A helical minibinder for a bacterial thioredoxin

The target was a thioredoxin from Betaproteobacteria, a member of a family of small proteins known for thiol-disulfide exchange.

Target sequence: MTNRIIACLCAAWCDTCSAYRAHFERVAAASPQFAFRWIDIEDEADLLGDIDVENFPTVLVADDGEVLFAGTLRPDPAHLQRVIDVVASGAALAPPENVDAWRALARRLAGIRADRD

Starting binder, 71 residues: NSEEVLREAFRRNVENMREHLERRYGPGDPDIEELIEELEERAEEVDEENYEESMQELIRAYRDFRKRKRQ

Predicted starting complex, target first:
């Protein structure tokens, strides 16, 4: 069992996001070891809390509430695949700014209830 | 021509964004109207050379707007 999650944060109004979603889904089909989540930042504002999404697409990779990567990616599948490969190898990636906000999101996605903390 | 196609694509994104913002914050919001006016002016300058930069500016303006509204 794995609690590895890859979440893409995007907005439905933006064509960059609409185009990227197909790429994201193709990578998801090739990477069954992760649970892939597509998150609309307007529809899921409560879920995101204090996260500041500066550009699209923005991706979080997490393992059981631990942040392995968070940042803006180029809107192409090769960049996402590279991040997946690095995480799968066990190599460290630079932590994001405001890692606490990203960790809170990672914990919420993993089902770790925020109101018990 | 290709510039016109890109300009129309940019305008569509601005209209899509306006629609979503009005759903969230209400139609007729003067801050939304101001933002849209600025972006529609930007749209007149969109071309093949600057399209990607223009889209990045659009997304950044949206992010800045959301930050101001959450205060």
């Amino acid at each position: 069992m794995t609690n590895r999650i890859i979440a893409c944060l995007c907005a439905a109004w933006c064509d960059t996001c609409s185009a990227y979603r197909a790429h994201f889904e193709r990578v998801a089909a090739a990477s069954p070891q992760f649970a892939f989540r597509w998150i609309d930042i307007e529809d899921e504002a409560d879920l995101l809390g204090d996260i500041d999404v500066e550009n699209f697409p923005t991706v979080l990779v997490a393992d059981d509430g631990e942040v392995l990567f968070a940042g803006t990616l180029r809107p192409d599948p090769a960049h996402l695949q590279r991040v997946i490969d690095v995480v799968a190898s066990g190599a460290a990636l630079a932590p994001p700014e405001n890692v606490d906000a990203w960790r809170a999101l990672a914990r919420r996605l993993a089902g770790i209830r925020a109101d018990r903390d | 021509n290709s510039e016109e196609v890109l300009r129309e694509a940019f305008r569509r994104n601005v209209e899509n964004m306006r629609e979503h913002l009005e759903r969230r914050y209400g139609p007729g919001d003067p801050d939304i109207e101001e933002l849209i006016e600025e972006l529609e002016e930007r749209a007149e300058e969109v071309d093949e050379e600057n399209y990607e930069e223009s889209m990045q500016e659009l997304i950044r303006a949206y992010r800045d707007f959301r930050k101001r509204k959450r205060q």

The site lay mostly on target loops, spanning Ala11 to Asp15, Ile41 and Glu42, and Ile51 to Phe56, with Asp43, Ala45 and Asp46 in helical structure. It mixed hydrophobic side chains with many acidic ones. In the starting complex, binder helix 1 ran past target Trp13 and Asp15 toward Glu42 and Asp43, while helix 3 also met Trp13 and reached Ile41 and the loop carrying Asp52. All structures and outcomes here were computed, and none was measured experimentally.

Every replacement was made in the binder, each time on the best sequence so far, called the working design.

Design 1 combined D31L in helix 2 with A61L in helix 3. Neither original residue was in steady contact with the target. The calculation favored the pair, and it became the working design. The leucines made no lasting target contact either, although binder His20 now touched target Ala12 and binder Asn16 lost its hydrogen bond to the backbone of target Trp13. The contacts did not explain the gain.

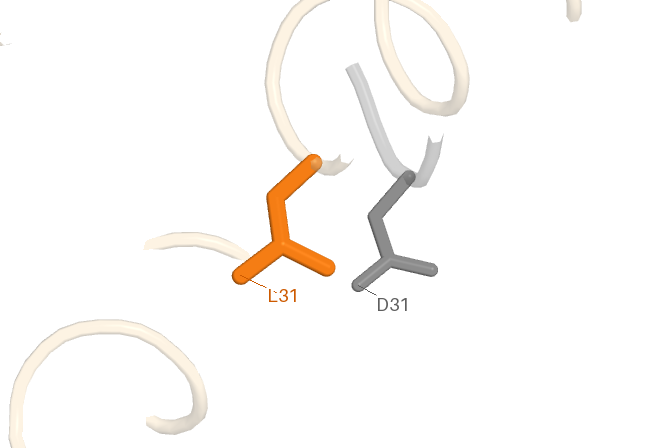
D31L, with the old side chain gray and the new one orange; target residues, blue in close-ups, were too distant to draw. Each close-up shows one of several predicted models, with close polar atoms joined by dashes; a bond that most other predictions lack is treated as absent in the text.

Design 2 introduced R63Q in helix 3, where the arginine formed a salt bridge with target Asp52 and lay against Val53 and Glu54. The calculation showed no preference, so the arginine stayed. Glutamine only grazed target Ile41, Ile51, Asp52 and Val53, while binder Asn16 regained its hydrogen bond to target Trp13. The salt bridge therefore seemed dispensable.

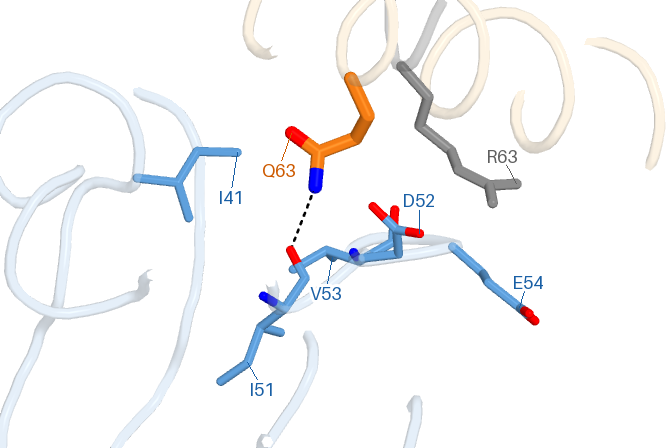
R63Q beside target Ile41, Ile51, Asp52, Val53 and Glu54.

Design 3 carried R66L, replacing a helix 3 arginine that rested on target Ile41. It was strongly favored and became the working design. Leucine lay against target Glu42, and binder His20 gained both packing and a hydrogen bond with that glutamate. Binder Tyr62 stopped packing against it, and binder Ile59 took over from Arg63 at target Glu54. The compact nonpolar side chain may have let both helices settle more snugly around Glu42.

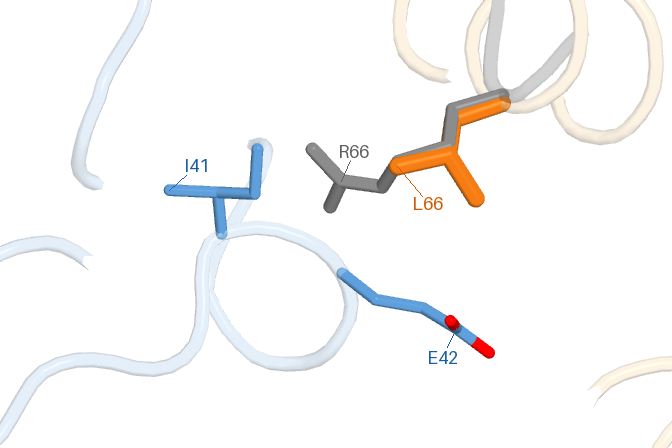
R66L near target Ile41 and Glu42, with the old binder superimposed on the new pose.

Design 4 paired Y25A with L66M. Binder Tyr25 donated a hydrogen bond to target Glu42, the residue that Leu66 also touched. The calculation strongly disfavored the pair, and it was dropped. Methionine still met Glu42, but alanine had no steady contact, and binder Tyr62 left target Ala11. The lost hydrogen bond was a plausible cause, though the more flexible methionine could have contributed.

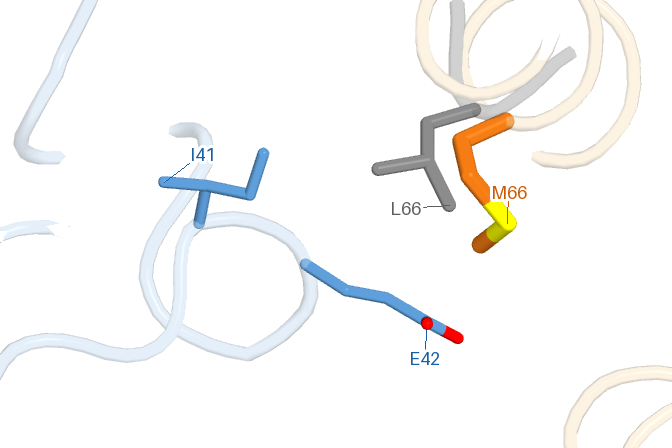
L66M with target Ile41 and Glu42.

Design 5 joined H20E to R63Q. The histidine touched target Trp13 and hydrogen-bonded to Glu42, while the arginine lay against target Ile41 and Val53 and paired with Asp52. The result was neither favored nor disfavored, and was not kept. Binder Glu20 put a negative charge near target Glu42, but binder Gln63 hydrogen-bonded to the backbone of target Val53, and binder Lys67 formed a salt bridge with target Asp52. These gains may have offset the repulsion.

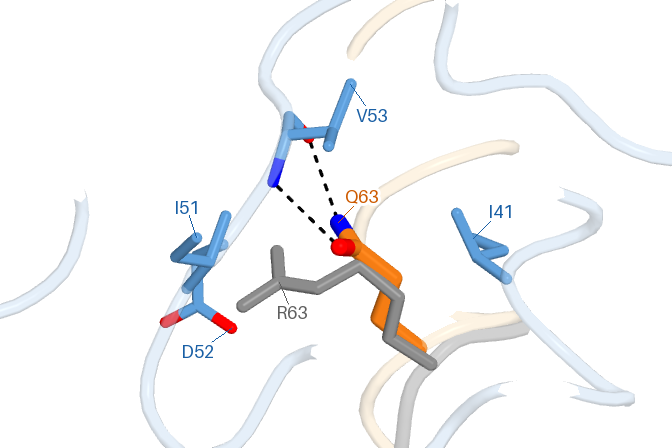
R63Q among target Ile41, Ile51, Asp52 and Val53.

Design 6 made the replacements N16F and R63A. Binder Asn16 lay against target Trp13 and hydrogen-bonded to its backbone and to Asp15; binder Arg63 met target Ile41, Asp52 and Val53. This design was disfavored and set aside. Phenylalanine touched Trp13 and Asp15 without the hydrogen bonds, and alanine only brushed Val53. Either loss could have mattered, even with binder Lys67 again taking up the salt bridge to Asp52.

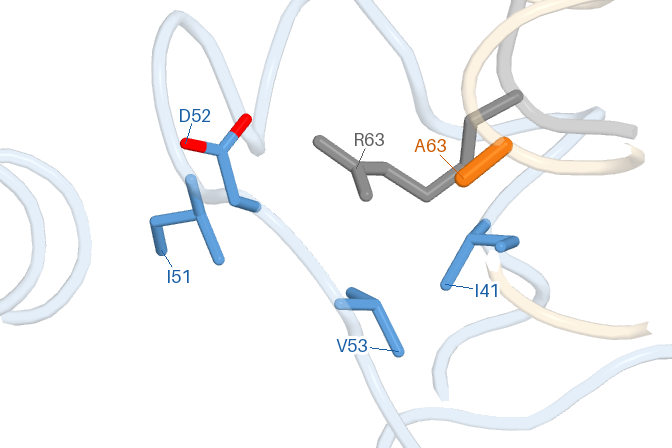
R63A with target Ile41, Ile51, Asp52 and Val53.

Design 7 tested L66H, at the leucine resting on target Glu42. The calculation strongly disfavored it, and leucine remained. Histidine kept the contact and added a hydrogen bond to Glu42, while binder Arg63 lost its packing against target Asp52. Since arginine had also fared much worse than leucine here, shape and nonpolar character probably counted for more than a polar partner for the glutamate.

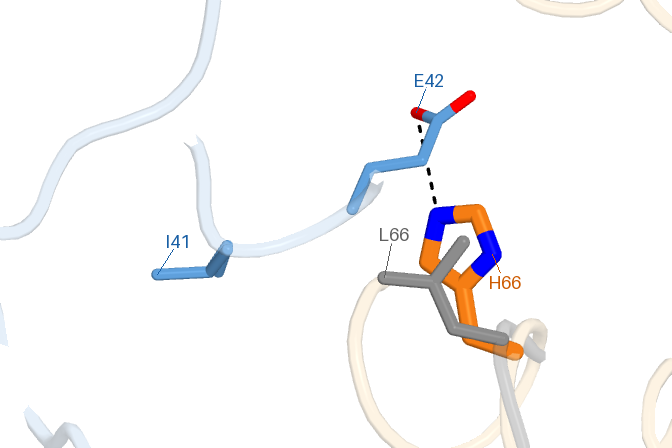
L66H next to target Ile41 and Glu42.

Design 8 changed both ends of helix 3 with E52N and R70K. Binder Glu52 scarcely reached target Asn55, and binder Arg70 leaned on target Ala45. The calculation was indifferent, and neither replacement was retained. The new asparagine was equally peripheral, lysine formed a salt bridge with target Asp46, and binder Ile59 lost contact with target Glu54. These edges of the interface appeared tolerant.

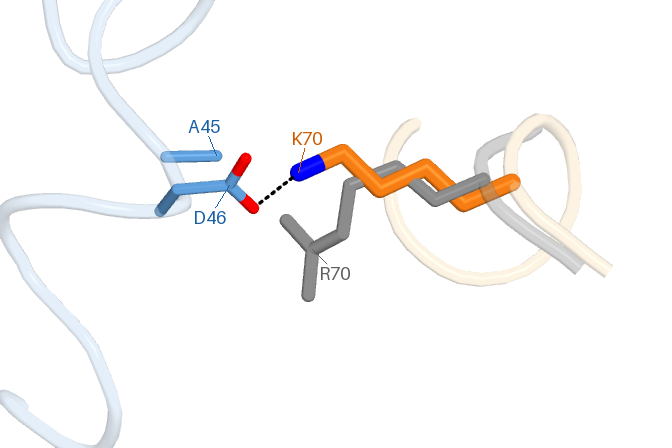
R70K beside target Ala45 and Asp46.

Design 9 combined H20K and Y62F. Both original residues touched target Trp13 and hydrogen-bonded to Glu42, and the tyrosine also met target Ala11 and Ile41. The pair was strongly disfavored and discarded. Lysine touched only target Ala12, while phenylalanine lay against Trp13, Ile41 and Glu42 with no hydroxyl to donate. Losing these hydrogen bonds together was a likely reason, but the cost could not be assigned to either replacement.

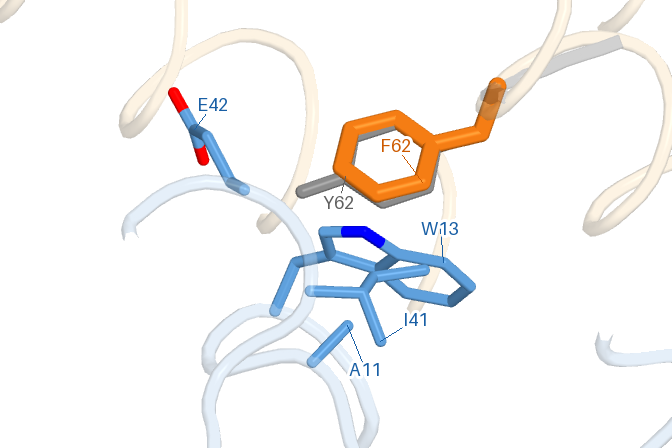
Y62F among target Ala11, Trp13, Ile41 and Glu42.

Design 10 contained only N16I, replacing the helix 1 asparagine that hydrogen-bonded to target Asp15 and the Trp13 backbone. It was disfavored by the calculation, so asparagine stayed. Isoleucine preserved packing against Trp13, but its side chain could form no hydrogen bonds. Along with the earlier phenylalanine, this suggested that the polar amide did something hydrophobic bulk could not.

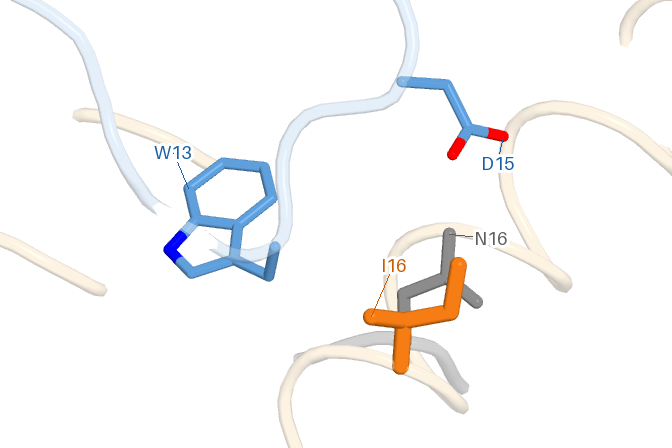
N16I with target Trp13 and Asp15.

Design 11 brought together R12Y and R63Q. Binder Arg12 had a salt bridge with target Asp15, and binder Arg63 had one with target Asp52 while touching Ile41 and Val53. The calculation favored the combination, which became the working design. Tyrosine lay against Asp15, to which binder Asn16 no longer hydrogen-bonded. Glutamine kept the arginine's packing and bonded to the Val53 backbone, and binder Lys67 paired with Asp52. That division of labor may have helped, but R63Q had brought no gain in earlier designs, so neither replacement could take the credit alone.

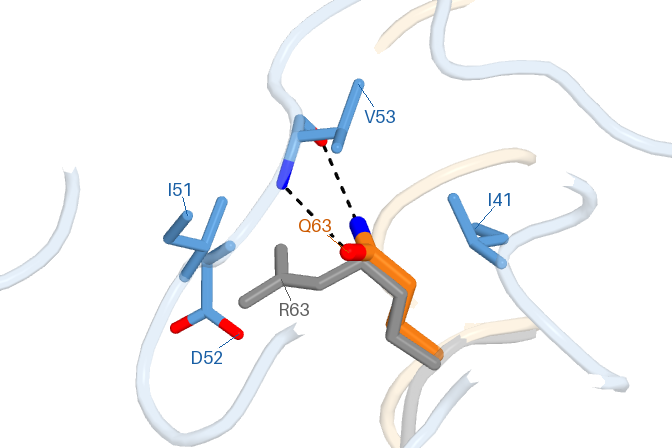
R63Q alongside target Ile41, Ile51, Asp52 and Val53.

Design 12 coupled the reversion Y12R with S54E. Binder Tyr12 rested on target Asp15, and binder Ser54 had no steady partner on the target. The calculation put this about level with the working design, which was kept. Arginine restored the salt bridge to Asp15, binder Asn16 recovered its hydrogen bond there, and the new glutamate made no lasting contact. These polar interactions seemed a fair trade for the tyrosine's packing.

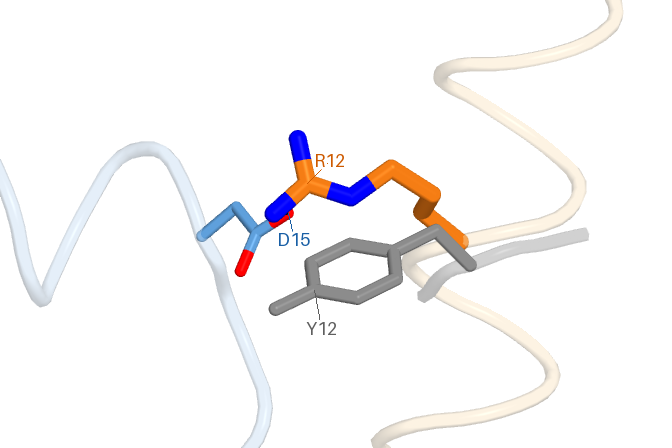
Y12R next to target Asp15.

Design 13 paired Y12R with F10Y. Binder Phe10 made no consistent target contact, while Tyr12 lay against target Asp15. Neither version was preferred, and the working design stood. Binder Tyr10 did not engage the target, and the same salt bridge and hydrogen bond to Asp15 returned. Position 12 apparently accepted either tyrosine or arginine.

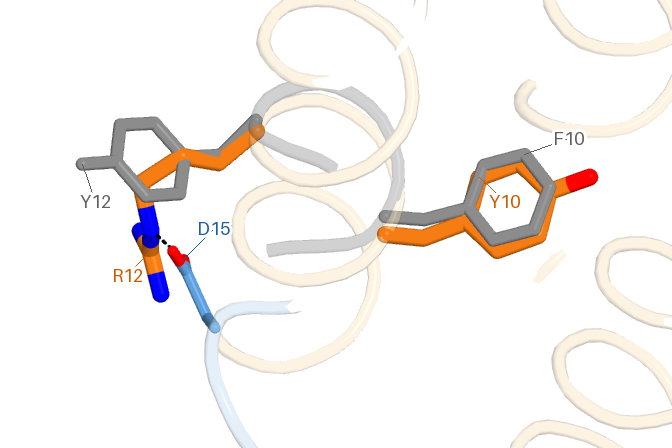
Y12R and F10Y, shown with target Asp15.

Design 14 carried H20L and Q63G. The histidine linked target Trp13 and Glu42, and the glutamine touched target Ile41, Asp52 and Val53, bonding to the Val53 backbone. The calculation strongly disfavored this design, and it was not adopted. Leucine met target Ala12 and Trp13 but not Glu42, glycine had no steady contact, and binder Tyr12 left target Asp15. Lost hydrogen bonds and glycine's tendency to loosen a helix may both have outweighed the extra packing gained by binder Ile59 and Leu66.

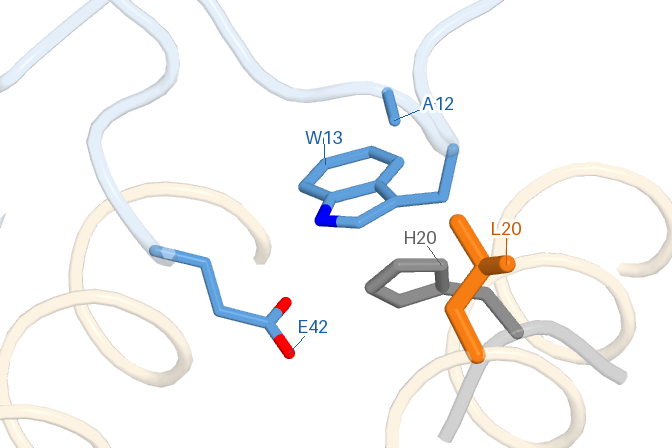
H20L near target Ala12, Trp13 and Glu42.

Design 15 placed M17T and L21K in helix 1. The methionine lay against target Trp13, and the leucine just reached target Glu42. The pair was strongly disfavored and left behind. Threonine still touched Trp13 and lysine formed a salt bridge with Glu42, but binder His20 lost its hold on that glutamate and met target Ala12. Lysine may have displaced the histidine, and the shorter threonine may have covered the tryptophan less well.

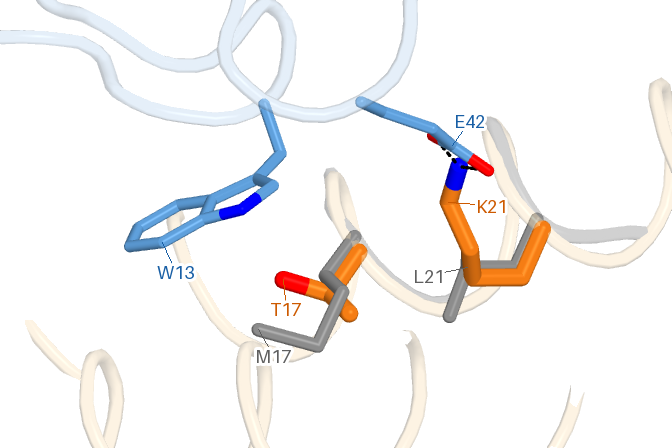
M17T and L21K with target Trp13 and Glu42.

Design 16 introduced E44P in helix 2, at a glutamate with no steady target contact. It was neither favored nor disfavored, and the glutamate was retained. Proline likewise stayed out of the interface. Although proline often disrupts helices, it may have been tolerated because this helix did not carry the target contacts.

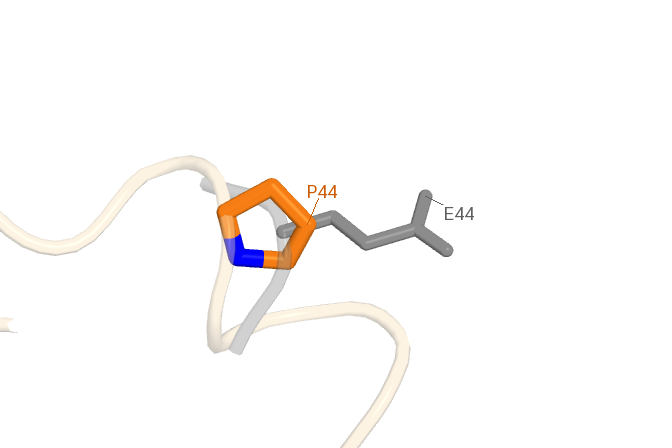
E44P, with no target residue near enough to draw.

Design 17 combined M17A and L58E, at residues that pressed against target Trp13 from helices 1 and 3. The calculation strongly disfavored it, and the working design stayed. The binder could not be placed reliably on the target, so no new contacts could be read. Shortening one hydrophobic side chain and charging the other probably spoiled the seat for Trp13, or the binder's own fold.

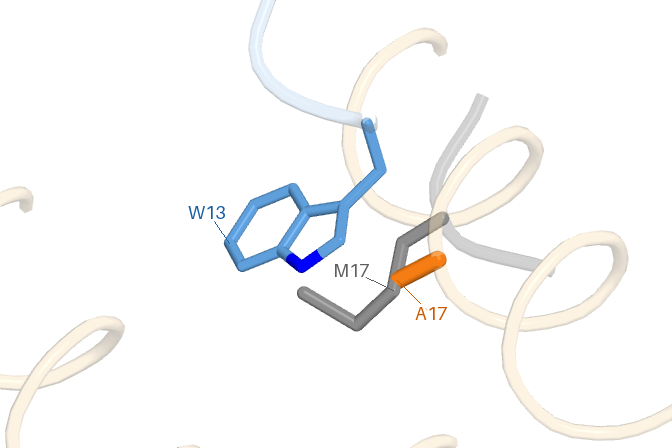
M17A beside target Trp13.

The best overall was design 11, carrying R12Y, D31L, A61L, R63Q and R66L. It was strongly favored over the starting binder, and its interface was predicted with confidence.

Final sequence: NSEEVLREAFRYNVENMREHLERRYGPGDPLIEELIEELEERAEEVDEENYEESMQELIRLYQDFLKRKRQ

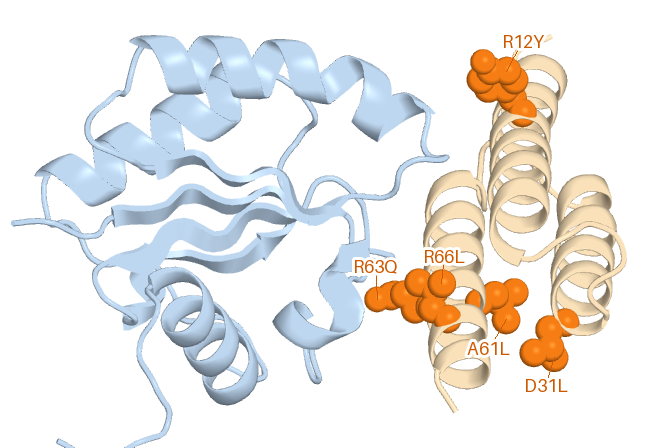
The whole final complex, with the target pale blue, the binder pale orange and side chains that differ from the start as orange spheres.

Taken together, the predictions favored a binder organized around target Trp13 and Glu42. Hydrophobic Met17 and Leu58 on the binder seated the tryptophan, with the amide of Asn16 bonding to its backbone. Binder His20 and Tyr62 packed against it while hydrogen-bonding to Glu42, supported at the glutamate by Arg24 and Tyr25. The clearest single preference was for leucine at binder position 66, over arginine or histidine. Further along the site, binder Ile59 covered target Asn55 and Phe56, position 63 accepted glutamine or arginine, and basic residues at 67 and 70 met target Asp52 and Asp46. Binder position 12 took tyrosine or arginine.

The predictions argued against hydrophobic residues at binder position 16. On the less direct evidence of paired replacements, they also argued against very small residues at 63, shrinking or charging the seat for Trp13, and removing the tyrosine hydroxyls that reached Glu42. An added hydrogen bond or salt bridge to this acidic surface did not by itself ensure better predicted binding.